# Reading a nanobody interface with a DUF2190 protein

Our target was a bacterial protein containing a DUF2190 domain. The site was a largely hydrophobic surface of strands and proline-rich loops, with a few polar and charged side chains.

Target sequence: MNIPGLTTAKRAVGAVAPRRICVHGASDGLAAQAADGTALLIGISTDIPANDGQSFDVYRSGLAPVEYGGNVTRGNPLTADSLGRAIAATIPPAATTYIIGFAEESGVLGDIGSALIAPAVLPVSA

Starting nanobody: AVQLQASGGGFVQPGGSLRLSCAASGFPDSPFFMGWFRQAPGKEREFVSAIILIYDITYYADSVKGRFTISRDNSKNTVYLQMNSLRAEDTATYYCAALGFDPERGFGSFYWGQGTQVTVSS

The two are predicted to dock like this:
């Protein structure tokens, strides 16, 4: 179940697959598919893919569909894997980790799950 | 201004119990999660426990699983840490922490409270 709130238009830097976590690009108006959780995660792409330079929409709030990159349990904080898929973040993380929000639904690798978008940073803890 | 006020620390013998409280104020909305960290003298601050407030899902460090229980009241902005079967190695300053929206940054940030001392000794 997905009830997106805020959606913003961006121009893609590189390819952006459907339902992937996104980061800001280097300049205003640019966004890219996330490759990890080491920078602010800003939103999730729609079900429409984008090639480099194309306009695309990013869900910035609400409940959004997202592809899972592994096992996810409802309530897990979600970060990005190397393909911009949502994976469970560890608590505590081994390094400073940005999250896109929290899993609304449980699922496994390749499922289209649902994320409550609430960008945040998790503290480093040993 | 955001404030986290921790209380309930004290002196206790090994095997004893204490209950810590943390009240959060100054957030525009409820925090995303609240939790506890601790720091023993000469050591790094370490994670103890957290609760994801929107889902009531709890996390515990391995060293406290089965002995400590995190909970919250119905107000959503106060959490408790029930510490049972206390050991000398649980001696530390316990800090309440919260992850909540930071309007200056535009995303969730971590906030720390003042510590409360827990001392476990015979």
């Amino acid at each position: 179940m997905n009830i997106p709130g805020l959606t913003t238009a961006k121009r893609a830097v590189g390819a952006v697959a459907p339902r992937r976590i996104c980061v800001h690009g280097a300049s205003d108006g640019l966004a890219a598919q996330a490759a990890d959780g080491t920078a602010l995660l800003i939103g999730i792409s729609t079900d429409i893919p984008a090639n480099d330079g194309q306009s695309f929409d990013v869900y910035r709030s609400g409940l959004a569909p997202v592809e899972y990159g592994g096992n996810v349990t409802r309530g897990n904080p979600l970060t990005a894997d190397s393909l911009g898929r949502a994976i469970a973040a560890t608590i505590p993380p081994a390094a400073t980790t940005y999250i896109i929000g929290f899993a609304e639904e449980s699922g496994v690798l390749g499922d289209i799950g649902s994320a409550l978008i609430a960008p945040a940073v998790l503290p480093v803890s040993a | 201004a955001v404030q986290l006020q921790a209380s309930g620390g004290g002196f206790v013998q090994p095997g004893g119990s204490l209950r810590l409280s943390c009240a959060a104020s100054g957030f525009p909305d409820s925090p995303f999660f609240m939790g506890w960290f601790r720091q023993a003298p000469g050591k790094e601050r370490e994670f103890v426990s957290a609760i994801i407030l929107i889902y009531d899902i709890t996390y515990y460090a391995d060293s406290v699983k089965g002995r400590f229980t995190i909970s919250r009241d119905n107000s959503k902005n106060t959490v408790y840490l029930q510490m049972n079967s206390l050991r000398a190695e649980d001696t530390a300053t316990y800090y309440c922490a919260a992850l909540g929206f930071d309007p200056e940054r535009g995303f969730g940030s971590f906030y720390w409270g003042q510590g409360t001392q827990v001392t476990v000794s015979s």

Every structure and binding effect here was computed, and nothing was measured. Numbering runs sequentially along each chain, without an antibody scheme.

At the start, the binder's CDR1 and CDR2 loops gathered around target F102, while CDR3 lay along target residues 119 to 123. We'll compare each variant with the reference, meaning the best design up to that point. Mutations always belong to the binder.

## I52R and Y59G

We begin with I52R and Y59G, which together brought a large predicted loss. In CDR2, I52 had rested on target F102, while Y59 had only grazed target G75, N76 and P77. The variant could not be placed reliably. Putting a charge against an aromatic patch may have hurt, but neither mutation was tested alone.

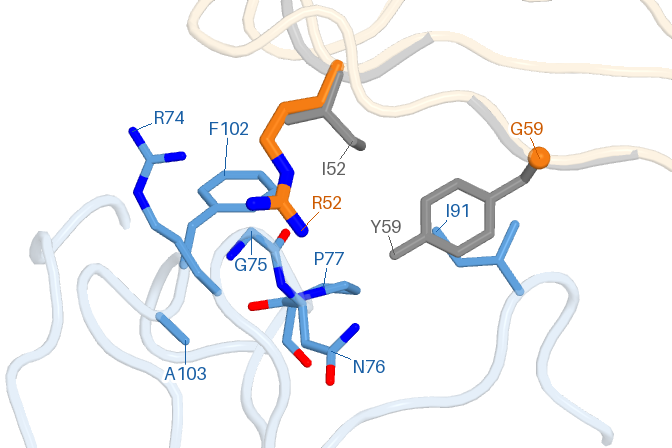
I52R and Y59G overlaid on the earlier pose near target F102 and N76, with old side chains gray, new ones orange and target residues blue. The close-ups each come from a single predicted structure, whose polar contacts are dashed; the description keeps to bonds found in a majority of the models.

## F110M

With F110M, predicted binding was stronger, and this variant became the reference. Both side chains at this CDR3 position lay against target P123, and binder F33 now also reached target L122. Perhaps flexible methionine let the neighboring surfaces settle together better than a rigid ring did.

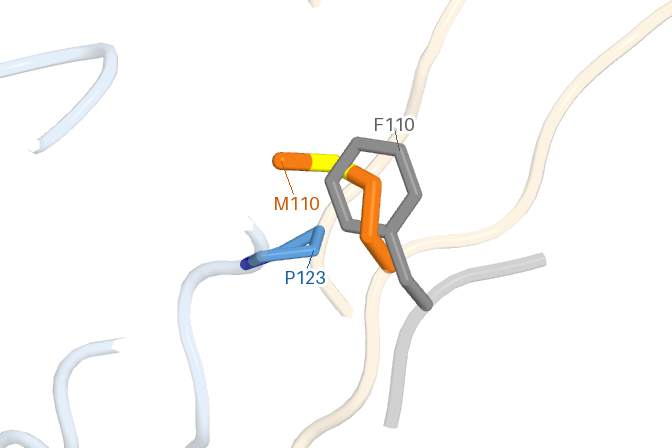
F110M beside target P123.

## F33G and G108I

The pair F33G and G108I ranked far lower. F33, in CDR1, had touched target F102 and L122, while G108, in CDR3, had formed backbone-to-backbone hydrogen bonds with target P119 and V121. No dependable binding geometry remained. Removing the ring could have left a cavity, and branched isoleucine could have strained the backbone pairing.

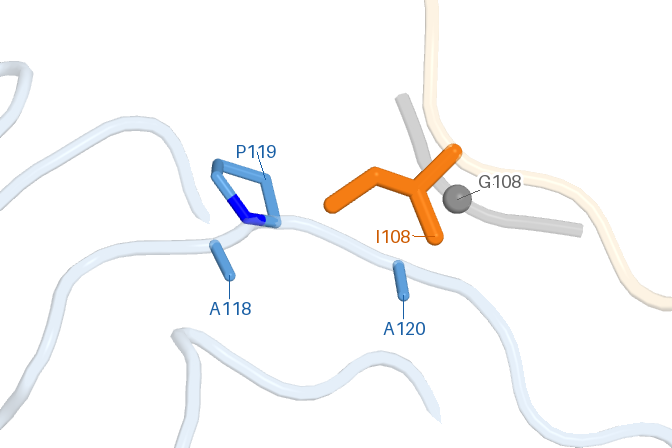
G108I overlaid on the earlier pose, with target A118, P119 and A120.

## Y55N and F107L

Predicted affinity fell sharply with Y55N and F107L. In CDR2, Y55 had leaned on target G75 and hydrogen-bonded to target E104. In CDR3, F107 had nestled among target L40, Y98 and P119 through V121. The new complex was uncertain, so we can only suspect that the smaller side chains filled these sites poorly.

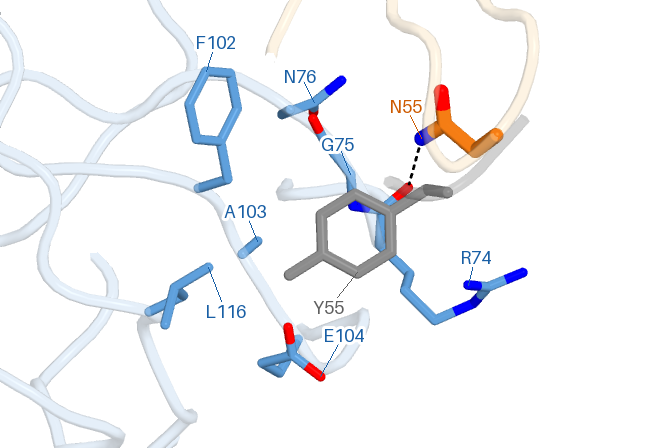
Y55N with target G75, F102 and E104.

## G108R

G108R left predicted binding about the same, and the reference stood. Arginine kept glycine's backbone hydrogen bonds to target P119 and V121 and added contact with target A120, while other contacts came and went. Notice that this position could hold a long, flexible side chain.

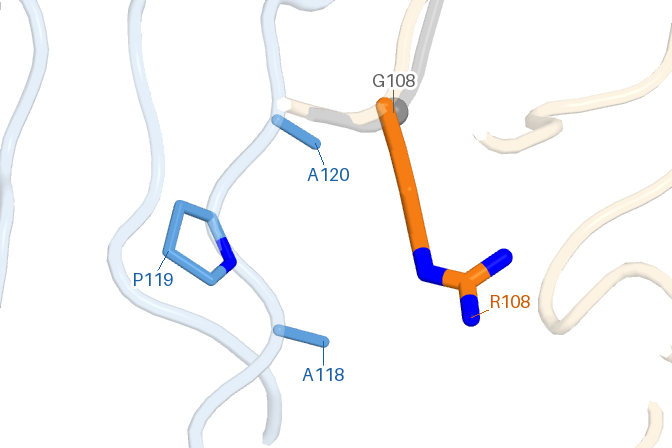
G108R alongside target A118, P119 and A120.

## Y55I and F107L

Combining Y55I with F107L was strongly disfavored by the calculation, and no trustworthy placement emerged. Isoleucine could not supply tyrosine's hydrogen bond to target E104, and leucine offered a different shape to the patch around target Y98. Since both variants containing F107L also changed Y55, the blame could not be divided.

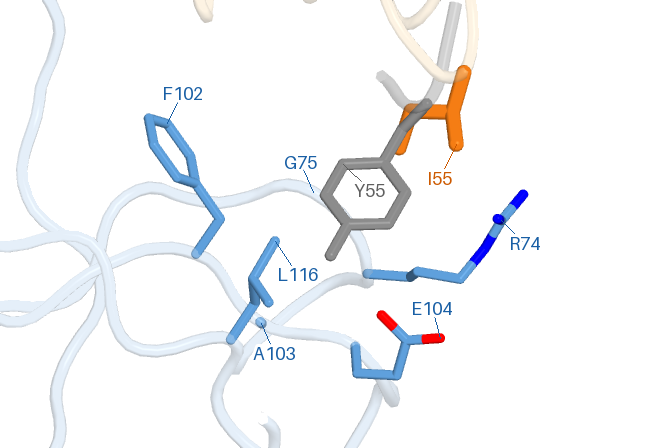
Y55I overlaid on the earlier pose, near target G75, F102 and E104.

## F32Y and F107I

F32Y with F107I ranked about level with the reference and was not kept. In CDR1, tyrosine covered target F102 and A118 as phenylalanine had. I107 reached the same target residues as F107, although binder F33 lost touch with target L122. In this setting, a ring at position 107 appeared dispensable.

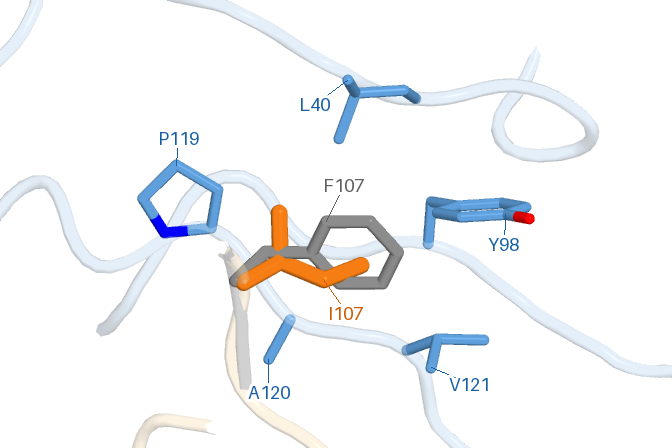
F107I among target L40, Y98 and P119 through V121.

## Y55R

Y55R gave a predicted loss. Arginine still touched target G75, but it lost the hydrogen bond to target E104 and sat close to target R74. You might have expected a salt bridge with the glutamate; instead, two positive charges met and probably repelled. Binder Y59 also lost a hydrogen bond to target N76.

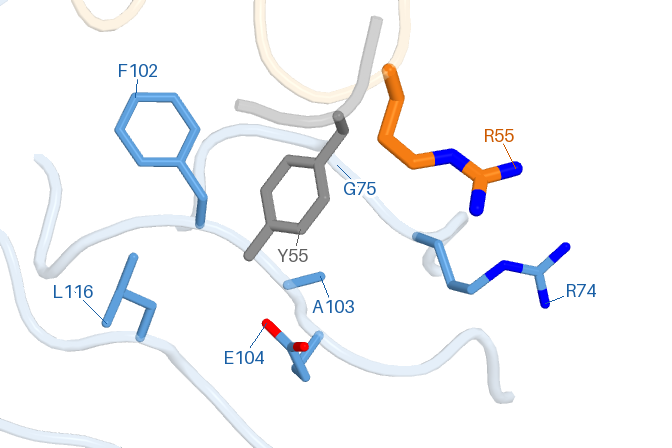
Y55R with target R74, G75 and E104.

## F33Y and I57T

Predicted affinity rose with F33Y and I57T, and both were carried forward. In CDR2, I57 had only brushed target R74 and G75, whereas threonine hydrogen-bonded to the backbone of that arginine and rested on the glycine. Y33, by contrast, gave up target F102 and scarcely reached target L122. The new hydrogen bond seemed the likelier explanation, though this pair could not establish it.

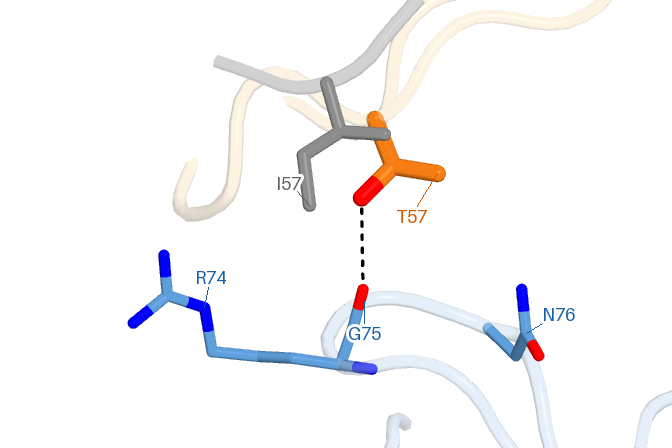
I57T beside target R74, G75 and N76.

## L99H and G108E

For L99H with G108E, predicted binding was much weaker. L99, in CDR3, had made hydrophobic contact with target A120 and L122, next to the backbone pairing at binder G108. The variant had no well-defined bound position. Bringing a polar ring and a negative charge into this greasy stretch was plausibly costly.

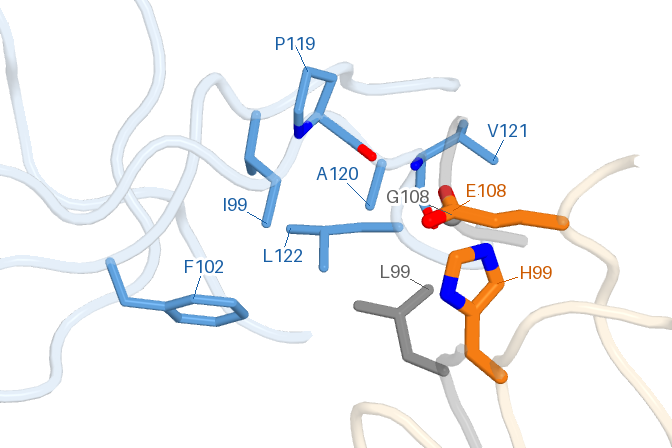
L99H and G108E with target F102 and P119 through L122.

## G108Y

On its own, G108Y produced a large predicted loss. Glycine had paired with the backbone of target P119 and V121; with tyrosine, no convincing complex formed. Because arginine had been tolerated, size alone seemed a poor explanation. A rigid ring close to the backbone may have been harder to accommodate.

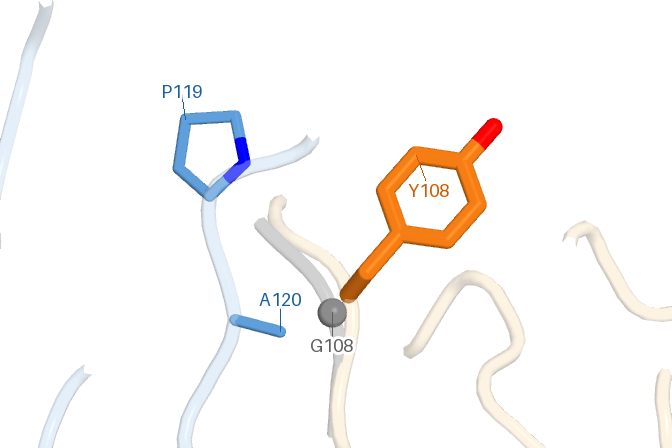
G108Y beside target P119 and A120.

## P28T and F32Y

The CDR1 pair P28T and F32Y ranked higher and became the reference. Position 28 made no lasting target contact in either form, and position 32 stayed on target F102 and A118. The contacts therefore did not explain the gain. Replacing proline may have relaxed the loop, but neither mutation was isolated.

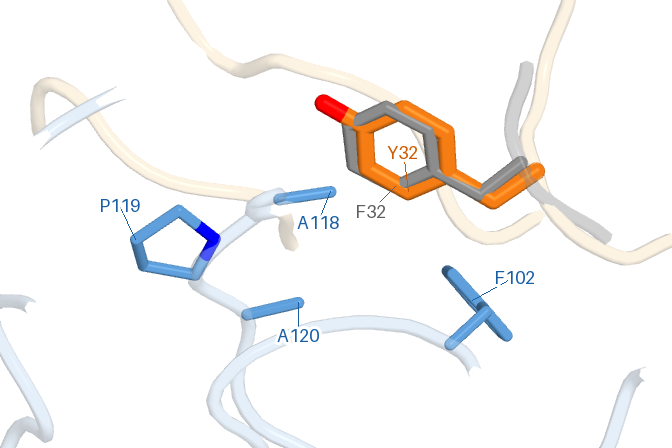
F32Y with target F102 and A118.

## G108Y after P28T and F32Y

On this updated reference, G108Y again ranked far lower. Glycine's backbone pairing once more gave way to an unreliable placement. The CDR1 changes had offered no rescue, which suggested a problem local to CDR3.

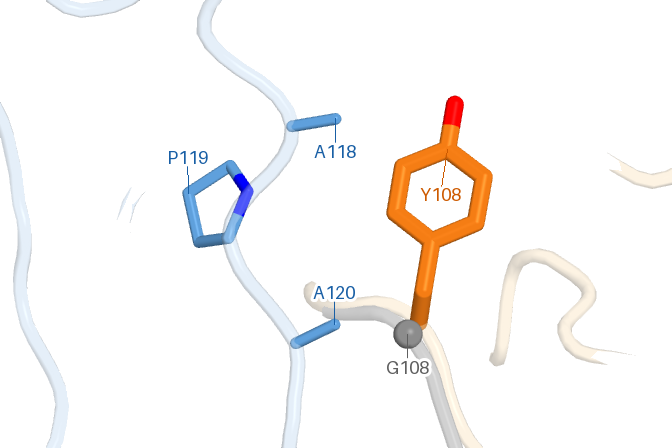
G108Y alongside target A118, P119 and A120.

## T57S and R105M

The calculation disfavored T57S with R105M. Serine lost threonine's hydrogen bond to the backbone of target R74 and merely skimmed that loop. In CDR3, R105 had hardly reached target V121, and methionine found no steady partner. Binder L99 also lost contact with target L122, and new contacts elsewhere apparently did not compensate.

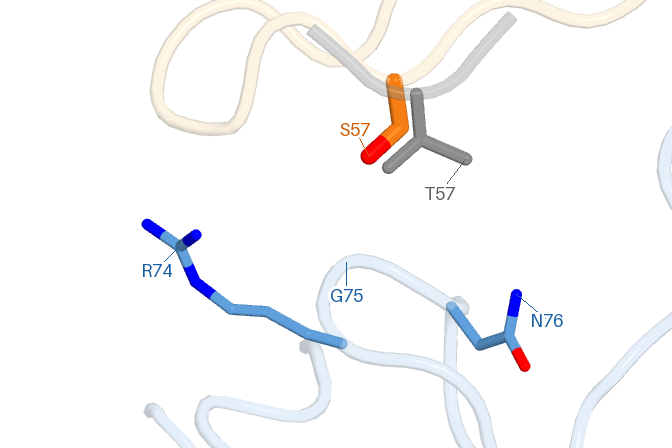
T57S near target R74, G75 and N76.

## T57S

Predicted binding was also weaker with T57S alone. The hydrogen bond to target R74 disappeared again, although framework residues gained contacts with the target's tail. Serine and threonine both carry a hydroxyl, so threonine's extra methyl group probably helped hold it in position.

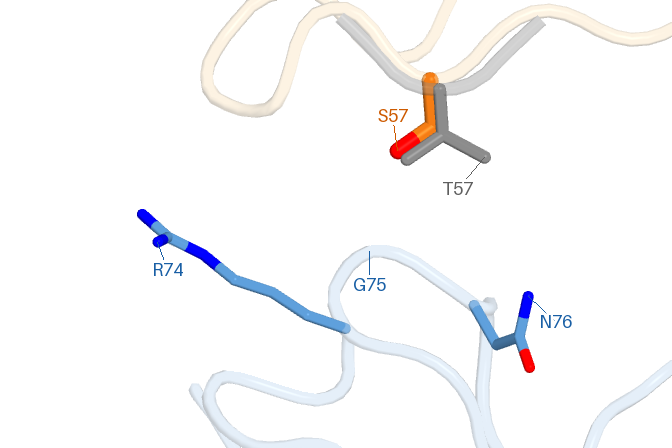
T57S with target R74, G75 and N76.

## F107I and G108N

With F107I and G108N, predicted affinity fell steeply. N108 hydrogen-bonded to the backbone of target P119 and touched target A120, but glycine's backbone-to-backbone pairing was gone. I107 made no sustained contact with the patch F107 had occupied. Isoleucine had fitted there beside G108, so asparagine, or the combination, may have displaced the loop.

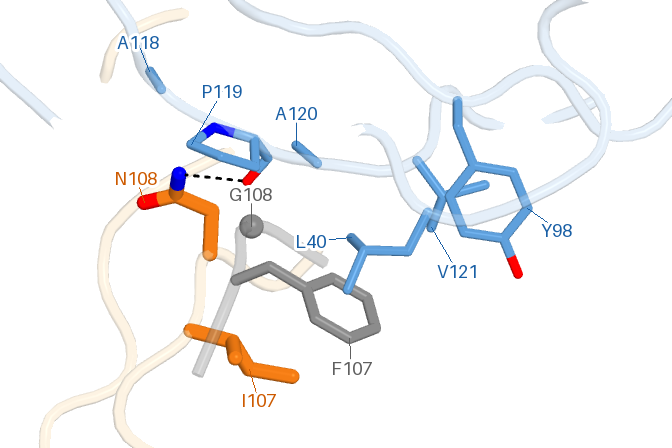
F107I and G108N with target L40, Y98 and A118 through V121.

## The design with P28T, F32Y, F33Y, I57T and F110M

The best design overall carried these five mutations, and its predicted binding was far stronger than that of the start, with a confidently modelled interface.

Final nanobody: AVQLQASGGGFVQPGGSLRLSCAASGFTDSPYYMGWFRQAPGKEREFVSAIILIYDTTYYADSVKGRFTISRDNSKNTVYLQMNSLRAEDTATYYCAALGFDPERGFGSMYWGQGTQVTVSS

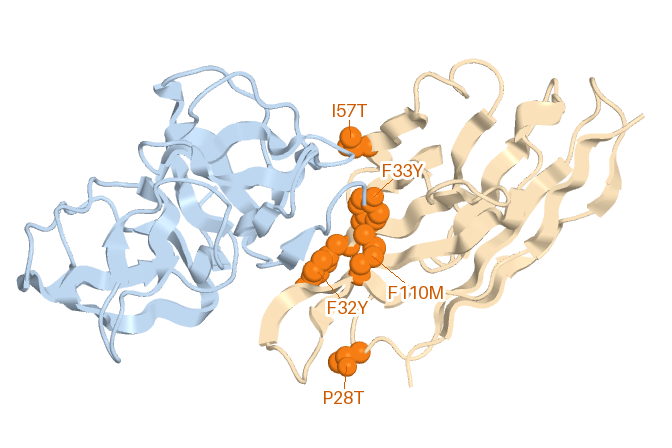
The whole final complex, with the target pale blue, the binder pale orange and side chains that differ from the start as orange spheres.

So what did this target want from a binder? In CDR3, the predictions favored backbone pairing between G108 and target P119 and V121, surrounded by hydrophobic side chains. L99 lay on target A120 and L122, F107 reached target L40 and Y98, and methionine was preferred to phenylalanine at position 110, against target P123.

Around target F102, the favored design presented Y32, I52 and Y55, all offering aromatic or aliphatic surface. Well-placed hydroxyl groups suited the polar edge, where Y55 hydrogen-bonded to target E104, T57 to the backbone of target R74, and Y59 to target N76. Framework F47 covered target I91 and P92, and F37 met target S125, though neither was varied.

The predictions argued against arginine at binder position 55, serine at 57 and tyrosine at 108. From paired mutations only, they also cautioned against putting charge on the hydrophobic patches, stripping away interface rings, or introducing isoleucine, glutamate or asparagine at 108, where glycine remained the safest choice.